Engineer: The target is an allophanate hydrolase C-terminal domain-containing protein from Streptomycetaceae: MPRIFFNGQAMVGGPFHAKVADALIGPARTAPGYRFFSIDHSGGTDVCPGLLPDPTVDTAIEGELYDISLERLRDDVLPGEPRELELGVITLEDGSACFSMLLARGEAERGVHREITHHGGWRAYLATLGRTA

The starting antibody Fv, numbered sequentially along each chain, is: VH: EVQLVESGGGLVQPKGSLKLSCAASGFTFSDYSMNWVRQAPGKGLEWVARILKKSDGYVTYYADSVKDRFTISRDDSQSMLYLQMNNLKTEDTAMYYCVRGVFVYWGQGTSVTVSS VL: DIQMTQSPASLSASVGETVTITCRASGNELIVVAWFQQKQGKSPQLLVYNTNYLADGVPSRFSGSGSGTQYSLKINSLQPEDFGSYYCQHRPPSSATFGGGTKLEIK

The predicted pose of the binder on its target:
């Protein structure tokens, strides 16, 4: 069963969690070398995060690990992901790898997404906005 | 602008000791884990040791080949990385590189020769 | 720890050719891989990270790929400046493992 790292709206307490709740393994963190962005779709009311590998940083991003079949990934997860994200592979803190949605190639260079790396994770960022998950 | 400058290499006899230093500049040193990597003459790259950054508790890791003989340490106030090498063997002969975190920035290396 | 078996150990090719260097990981685990170039007398330089991302300033004729236990560095339209040694790397939290290296010589 493939594993996927969610770092945003599908996490526990998030608006899309119900789709994947049965597959939760637990909390997880990326290995060092990842940046983190907020993508704004509707003037701040429809935001989601984007994860980006970057070897010039030593930062790690909080999230959750899930055990999801390839069929479920194809049919239930990927169709709902925004165009700014693409499926890729990341390294977790324990050295293992898994699937994750990554900021699509070229999106960081557009300069339109808010860098939120220093918050360390989506929940921490939402807390600065007065929001829960 | 990121610079890593190794020093302290030289000729040493087997069972001897040597301490390597790496001076770091151009970044906030305490925010990065650090590594030593070595390369024997004409051979490939071998990772030697890592020390994690301040926020990760300065945990250290060592290659099996150097465990119990080498000690990695750092001084964040001086932006310095160190490698204390004890009980040196001829197979420790190599160029030693100071390497930042996720292996983008490498120093120029300092040469260590262990020979009787 | 996962061992990285790199092949070939040496390779000769002409300018303009396409070459592929591979690394095989010893386990069945999914990993990500980095690739380094080392020119004679110089420190290694990162070419590819996270399996298929090019480092800043690396020409687009370089590409990385892989899945499962097989990881590849491909160099299209080989140039004279591409000669040197190439290393793959896997970097777990408690170590780093380099492949044995590939010496690329230009005919």
């Amino acid at each position: 069963m493939p594993r996927i790292f969610f770092n945003g709206q599908a996490m526990v307490g998030g608006p899309f969690h119900a789709k994947v709740a049965d597959a939760l393994i637990g909390p997880a963190r990326t290995a060092p070398g990842y940046r983190f962005f907020s993508i704004d779709h509707s003037g701040g009311t429809d935001v989601c995060p984007g994860l980006l590998p970057d070897p010039t940083v030593d930062t790690a991003i909080e999230g959750e690990l899930y055990d999801i079949s390839l069929e479920r990934l194809r049919d239930d997860v990927l169709p709902g992901e925004p165009r700014e994200l693409e499926l890729g592979v990341i390294t977790l803190e324990d050295g293992s790898a898994c699937f994750s949605m990554l900021l699509a190639r070229g999106e960081a260079e557009r300069g339109v997404h808010r860098e939120i790396t220093h918050h360390g994770g989506w929940r921490a960022y939402l807390a600065t906005l007065g929001r829960t998950a | 602008e990121v610079q890593l400058v190794e020093s302290g290499g030289g000729l040493v006899q087997p069972k001897g000791s040597l301490k390597l230093s790496c001076a770091a500049s151009g970044f906030t040193f305490s925010d990065y884990s650090m590594n030593w990597v070595r390369q024997a003459p004409g051979k490939g790259l071998e990772w030697v040791a890592r020390i994690l950054k301040k926020s990760d508790g300065y945990v250290t890791y060592y290659a099996d080949s150097v465990k119990d003989r080498f000690t990695i340490s750092r001084d964040d106030s001086q932006s310095m990385l160190y490698l204390q090498m004890n009980n040196l063997k001829t197979e420790d002969t190599a160029m030693y590189y100071c390497v930042r975190g996720v292996f983008v920035y490498w120093g120029q290396g300092t040469s260590v020769t262990v020979s009787s | 720890d996962i061992q990285m078996t790199q092949s070939p150990a040496s390779l000769s090719a002409s300018v303009g050719e396409t070459v592929t260097i591979t690394c095989r990981a010893s386990g069945n685990e999914l990993i990500v891989v980095a690739w380094f170039q080392q020119k004679q007398g110089k420190s290694p330089q990162l070419l590819v990270y996270n399996t298929n991302y090019l480092a800043d300033g690396v020409p687009s004729r370089f590409s990385g790929s892989g899945s499962g236990t097989q990881y590849s560095l491909k160099i299209n339209s080989l140039q004279p400046e591409d000669f040197g040694s190439y290393y793959c790397q896997h970097r777990p939290p408690s170590s780093a493992t380099f492949g044995g290296g590939t010496k690329l010589e230009i005919k």

Analyst: All structures and outcomes here are computed predictions, not measurements.

Engineer: What happens with heavy Y to N at position 32 and light Y to P at position 49?

Analyst: Heavy Y32 rests against target V57 and D58, and light Y49 against target P53, D54 and P55. The mutant ranks far lower, with no reliable placement. Losing either aromatic surface could be responsible, and proline may also distort the framework.

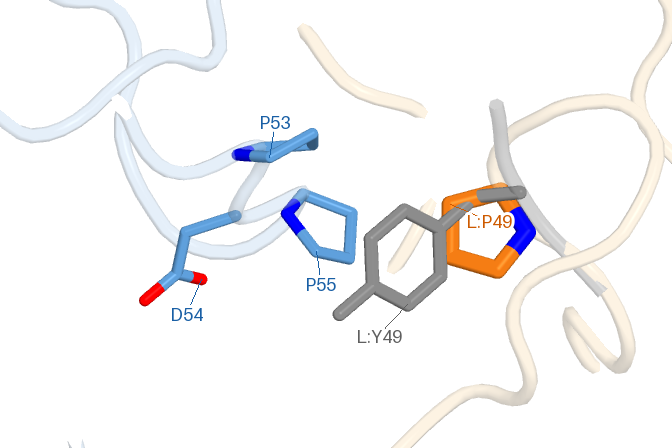
Light Y to P at position 49, overlaid on the earlier pose, with the old side chain gray, the new orange, and target P53, D54 and P55 blue. Dashes in these pictures mark polar contacts in a single prediction; the text follows the consensus of the predictions, so the two can differ.

Engineer: And light Y to P at position 53?

Analyst: This CDR-L2 tyrosine lies against target P53 and L102. Binding becomes much less likely, by the model. No dependable pose emerges, perhaps because proline removes the ring's packing and constrains the loop.

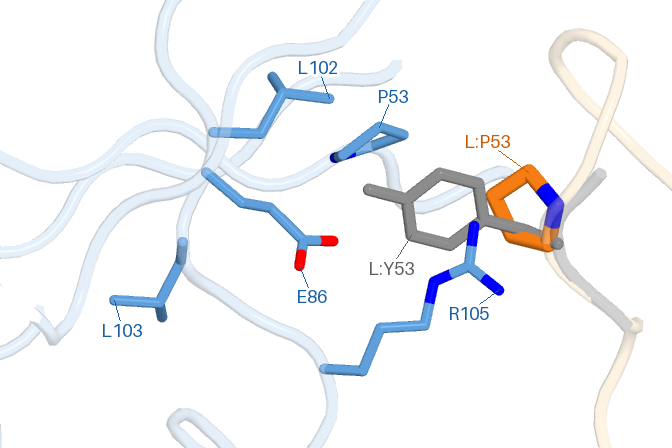
Light Y to P at position 53, overlaid near target P53, L102 and R105.

Engineer: What about light Y to V at position 49?

Analyst: The tyrosine covers target P53 through P55. With valine, the modelled interaction gets far weaker and the pose is uncertain. A small hydrophobic side chain apparently cannot replace the broad ring.

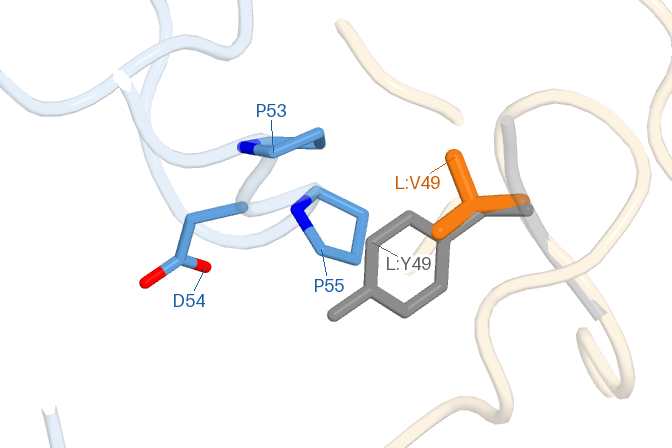
Light Y to V at position 49, overlaid near target P53, D54 and P55.

Engineer: Heavy G to K at position 101?

Analyst: This CDR-H3 glycine only grazes target D58. The mutant falls far below the working design and cannot be placed reliably. Lysine might complement that aspartate, but the loop may need glycine's small size or flexibility.

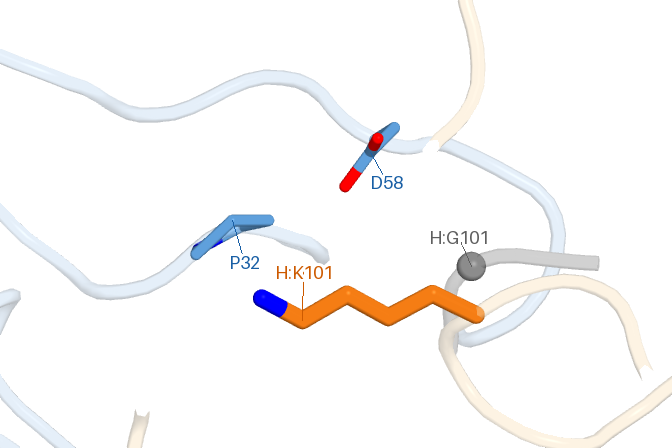
Heavy G to K at position 101, with target P32 and D58.

Engineer: How does light Y to T at position 53 fare?

Analyst: It replaces the ring lying on target P53 and L102, and predicted binding weakens sharply, leaving no clear pose. Since threonine and proline both do badly, the missing ring is the simplest explanation.

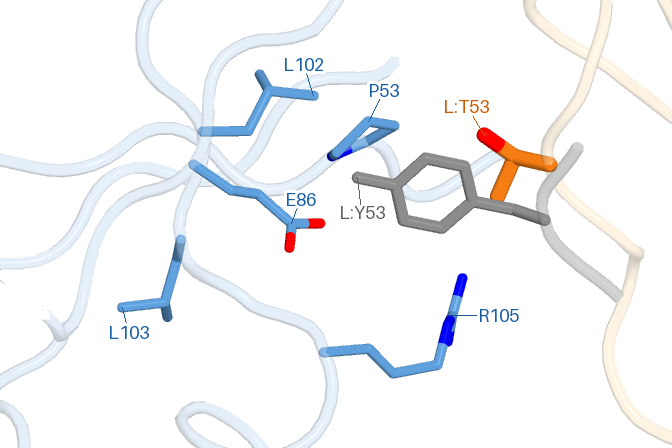
Light Y to T at position 53, with target P53, L102 and R105.

Engineer: Heavy D to R at position 31, together with light P to L at position 92?

Analyst: Heavy D31 brushes target D58, and light P92 brushes target G95. This pair ranks much lower, without a trustworthy pose. Such faint starting contacts do not explain the drop.

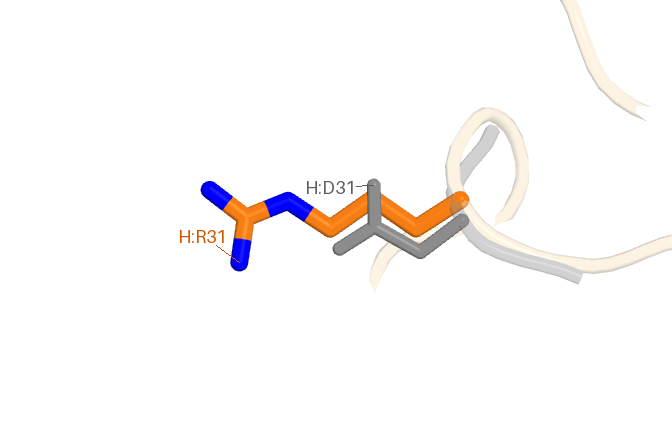
Heavy D to R at position 31, overlaid on the earlier pose, with no target residue close enough to draw.

Engineer: What does heavy Y to F at position 105 do?

Analyst: The tyrosine just reaches target T56. The ranking is essentially unchanged. Phenylalanine makes no consistent contact, and light R91 loses its hydrogen bond to the target P32 backbone, suggesting that neither that bond nor the hydroxyl matters much. The working design keeps tyrosine.

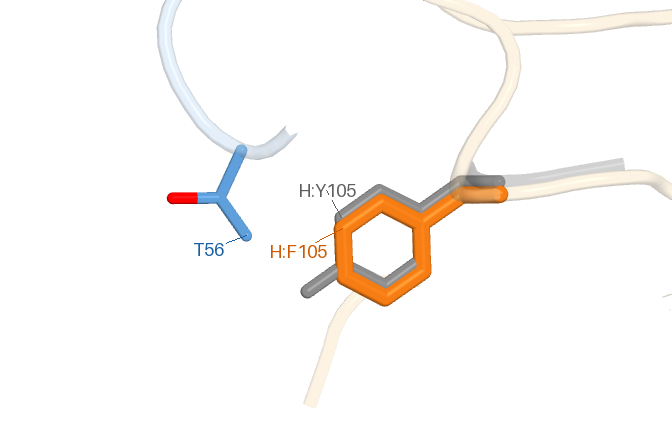
Heavy Y to F at position 105, with target T56.

Engineer: Heavy S to E at position 33, plus light P to T at position 92?

Analyst: Heavy S33 hydrogen-bonds to target D58 through both backbone and side chain, while light P92 skims target G95. The model finds this mutant far less likely to bind and gives no firm placement. Glutamate would plausibly repel that aspartate, though the proline's loss may contribute.

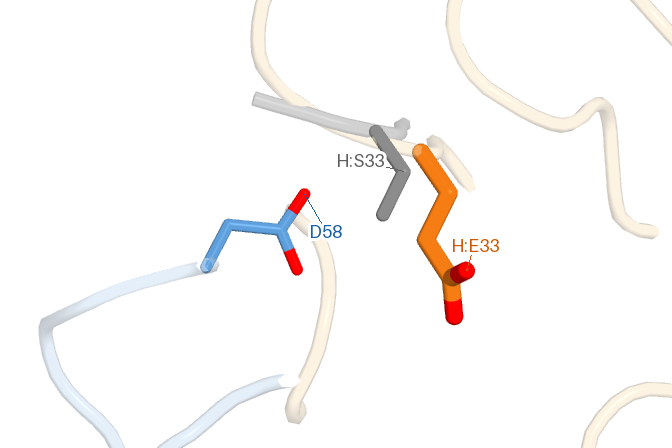
Heavy S to E at position 33, with target D58.

Engineer: Light N to R at position 52 and Y to S at position 53?

Analyst: Light N52 hydrogen-bonds to target R105, and light Y53 meets target P53 and L102. The modelled interaction is much weaker, its geometry unresolved. The new arginine may repel target R105, but losing the tyrosine could be enough.

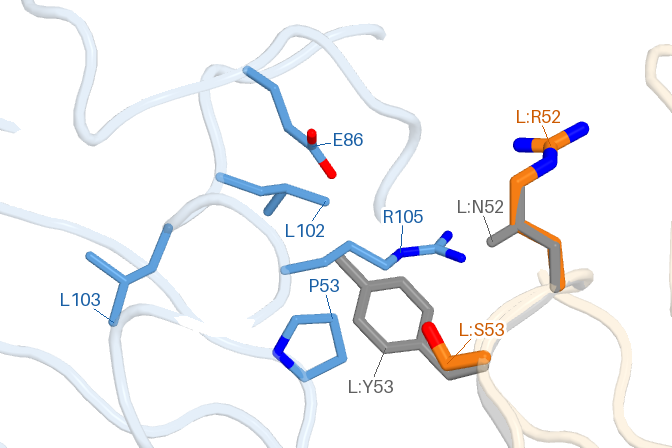
Light N to R at position 52 and Y to S at position 53, overlaid near target P53, L102 and R105.

Engineer: How about heavy V to I at position 104 with light V to L at position 32?

Analyst: Heavy V104 touches target P55, and light V32 sits against target V89 and I90. The ranking drops steeply, and no convincing pose appears. Both mutations add bulk, so at least one site may be too snug for it.

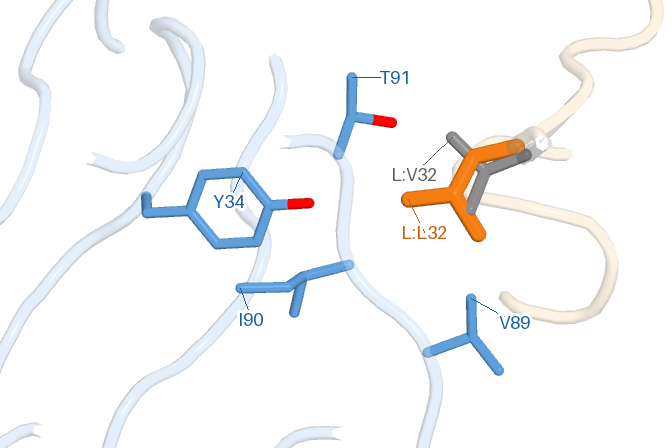
Light V to L at position 32, overlaid near target Y34, V89 and I90.

Engineer: Light I to V at position 31 and H to S at position 90?

Analyst: Light I31 has marginal contact with target V89 and A97, as light H90 does with target G95. This mutant ranks higher and becomes the working design. Valine keeps the faint contacts, serine has no steady one, and heavy D56 gains a salt bridge to target R29. Smaller side chains may let the loops settle differently, but neither mutation can be credited alone.

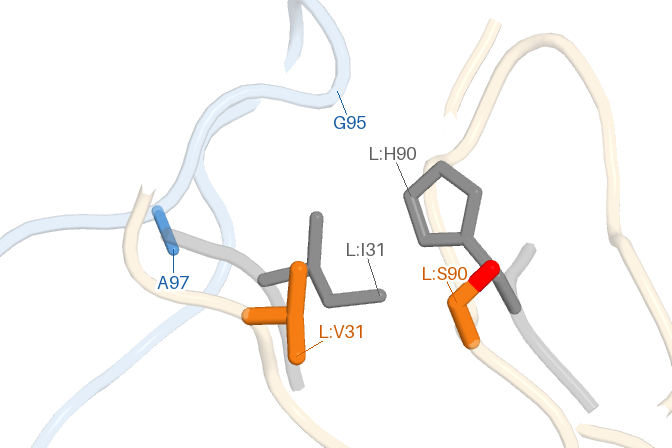
Light I to V at position 31 and H to S at position 90, with target G95 and A97.

Engineer: Light L to A at position 30 and N to S at position 50?

Analyst: Light L30 covers target V89, A97 and C98. Light N50 touches target P53 and hydrogen-bonds to target Y34 and the V89 backbone. Predicted binding is far weaker, with no settled pose. The shorter side chains probably cannot reach some of those partners.

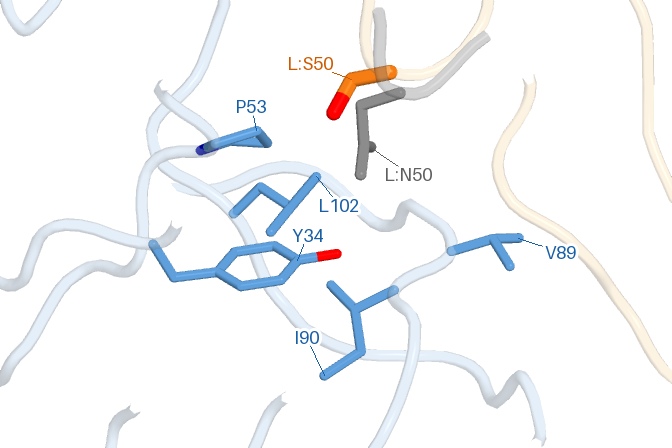
Light N to S at position 50, overlaid near target Y34, P53 and V89.

Engineer: And light L to F at position 30 with P to D at position 92?

Analyst: The leucine occupies that same hydrophobic patch, and the proline grazes target T91 and G95. The pair ranks far below the working design, and its placement is unreliable. Phenylalanine may crowd the patch, or aspartate may unsettle CDR-L3.

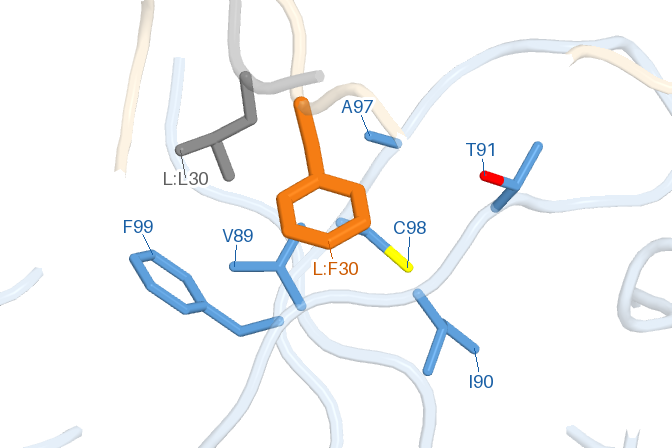
Light L to F at position 30, overlaid near target V89, A97 and C98.

Engineer: Heavy K to L at position 53, with light Y to S at position 53?

Analyst: Heavy K53 forms a salt bridge with target D58 and hydrogen-bonds to its backbone. Light Y53 now leans on target P53 and R105. By the model, binding is much less likely, and no pose is dependable. Leucine cannot make those polar bonds, but its effect is inseparable from the tyrosine's loss.

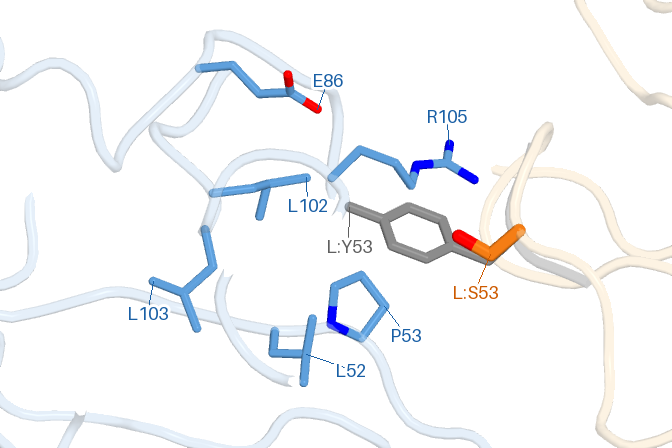
Light Y to S at position 53, overlaid near target P53, L102 and R105.

Engineer: What about heavy D to H at position 31 and light N to W at position 52?

Analyst: Heavy D31 lies at the edge of target D58, and light N52 hydrogen-bonds to target R105. The mutant ranks far lower. The antibody adopts a different pose, with histidine still brushing target D58 and tryptophan against target V89 and I90. That packing seemingly cannot make up for the original arrangement.

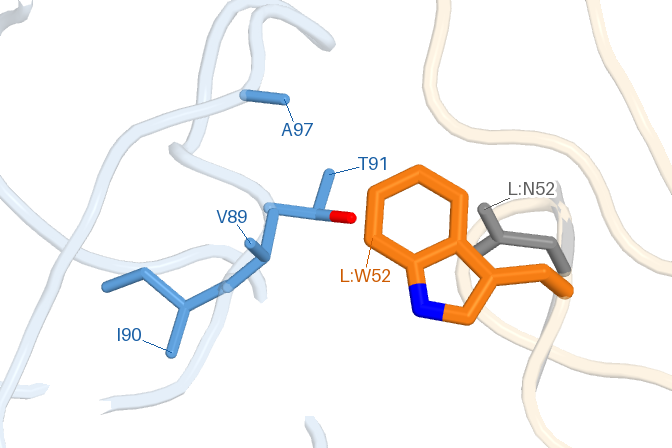
Light N to W at position 52, with the old binder overlaid on the new pose near target V89 and I90.

Engineer: Heavy L to R at position 52?

Analyst: This CDR-H2 leucine has no consistent target contact. The modelled interaction gets stronger, and the mutation joins the working design. Arginine forms a salt bridge with target E93, which probably outweighs its closeness to the positive target R29 and a new like-charge approach between heavy D56 and target E93.

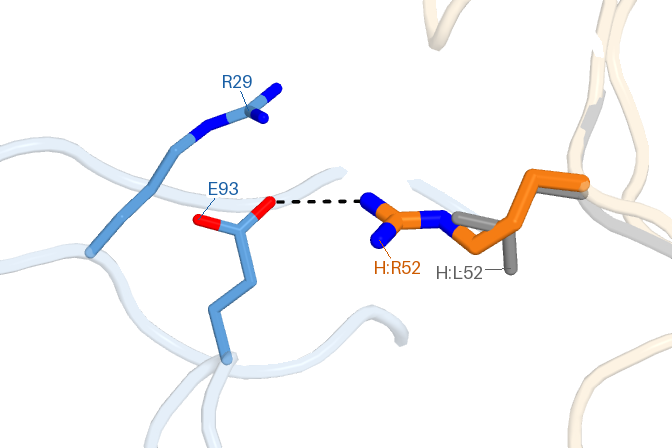
Heavy L to R at position 52, with target R29 and E93.

Engineer: Heavy V to N at position 102, plus light R to N at position 91?

Analyst: Heavy V102 rests on target P32 and P55, while light R91 scarcely reaches target P32 and T91. The mutant ranks higher, and both mutations are kept. Heavy N102 still meets target P55 and hydrogen-bonds to the target P32 backbone, while light N91 has no steady contact.

Packing appears between heavy R52 and target P32, heavy K53 and target D58, and light P93 and target A31. Light P93 leaves target G95, and heavy D56 moves clear of target E93. The new hydrogen bond and adjusted fit may explain the gain, though neither mutation is isolated.

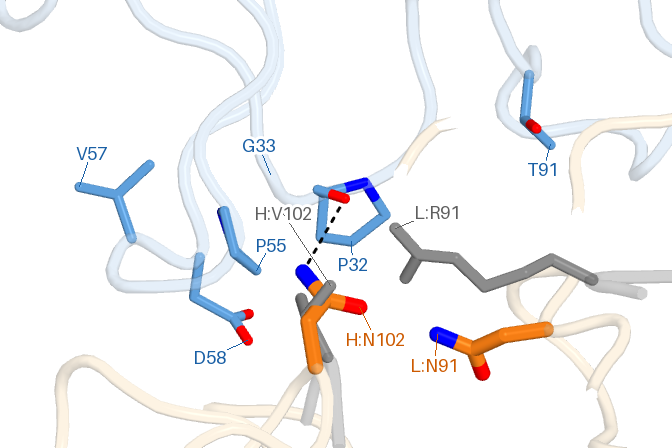
Heavy V to N at position 102 and light R to N at position 91, with target P32, P55 and T91.

Engineer: Which design is best overall?

Analyst: The one carrying heavy R52 and N102 with light V31, S90 and N91. It ranks far above the start, with a confidently predicted interface: VH: EVQLVESGGGLVQPKGSLKLSCAASGFTFSDYSMNWVRQAPGKGLEWVARIRKKSDGYVTYYADSVKDRFTISRDDSQSMLYLQMNNLKTEDTAMYYCVRGNFVYWGQGTSVTVSS VL: DIQMTQSPASLSASVGETVTITCRASGNELVVVAWFQQKQGKSPQLLVYNTNYLADGVPSRFSGSGSGTQYSLKINSLQPEDFGSYYCQSNPPSSATFGGGTKLEIK

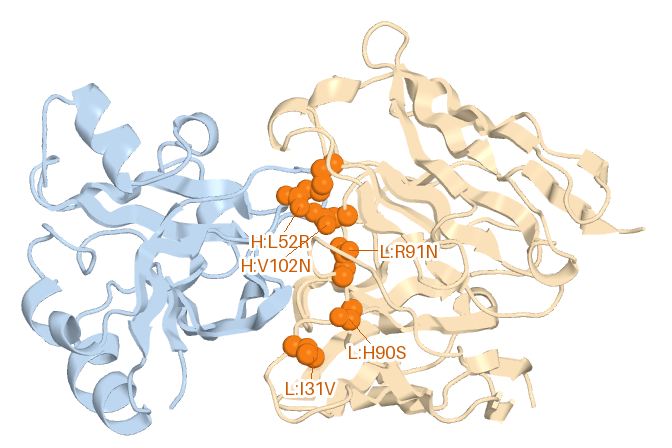
The final complex, with the target pale blue, the binder pale orange and mutated side chains as orange spheres.

Engineer: What does this target want from a binder?

Analyst: On the light chain, the predictions favor tyrosines at 49 and 53 around target P53, both supported by single mutations. They also favor aliphatic light L30 and V32 against target V89, and hydrogen bonds from light N50 and N52 to target Y34 and R105, though that evidence comes from paired mutations.

On the heavy chain, they favor an aromatic Y32, a small polar S33 and a positive K53 around target D58. Heavy R52 pairs with target E93, heavy R100 and N102 bond to the target backbone, and heavy V104 covers target P55.

They argue against removing either of those light tyrosine rings or replacing heavy G101 with a long side chain like lysine. More tentatively, they disfavor an acid at heavy 33, extra bulk at the aliphatic contacts or light 52, and replacing light P92.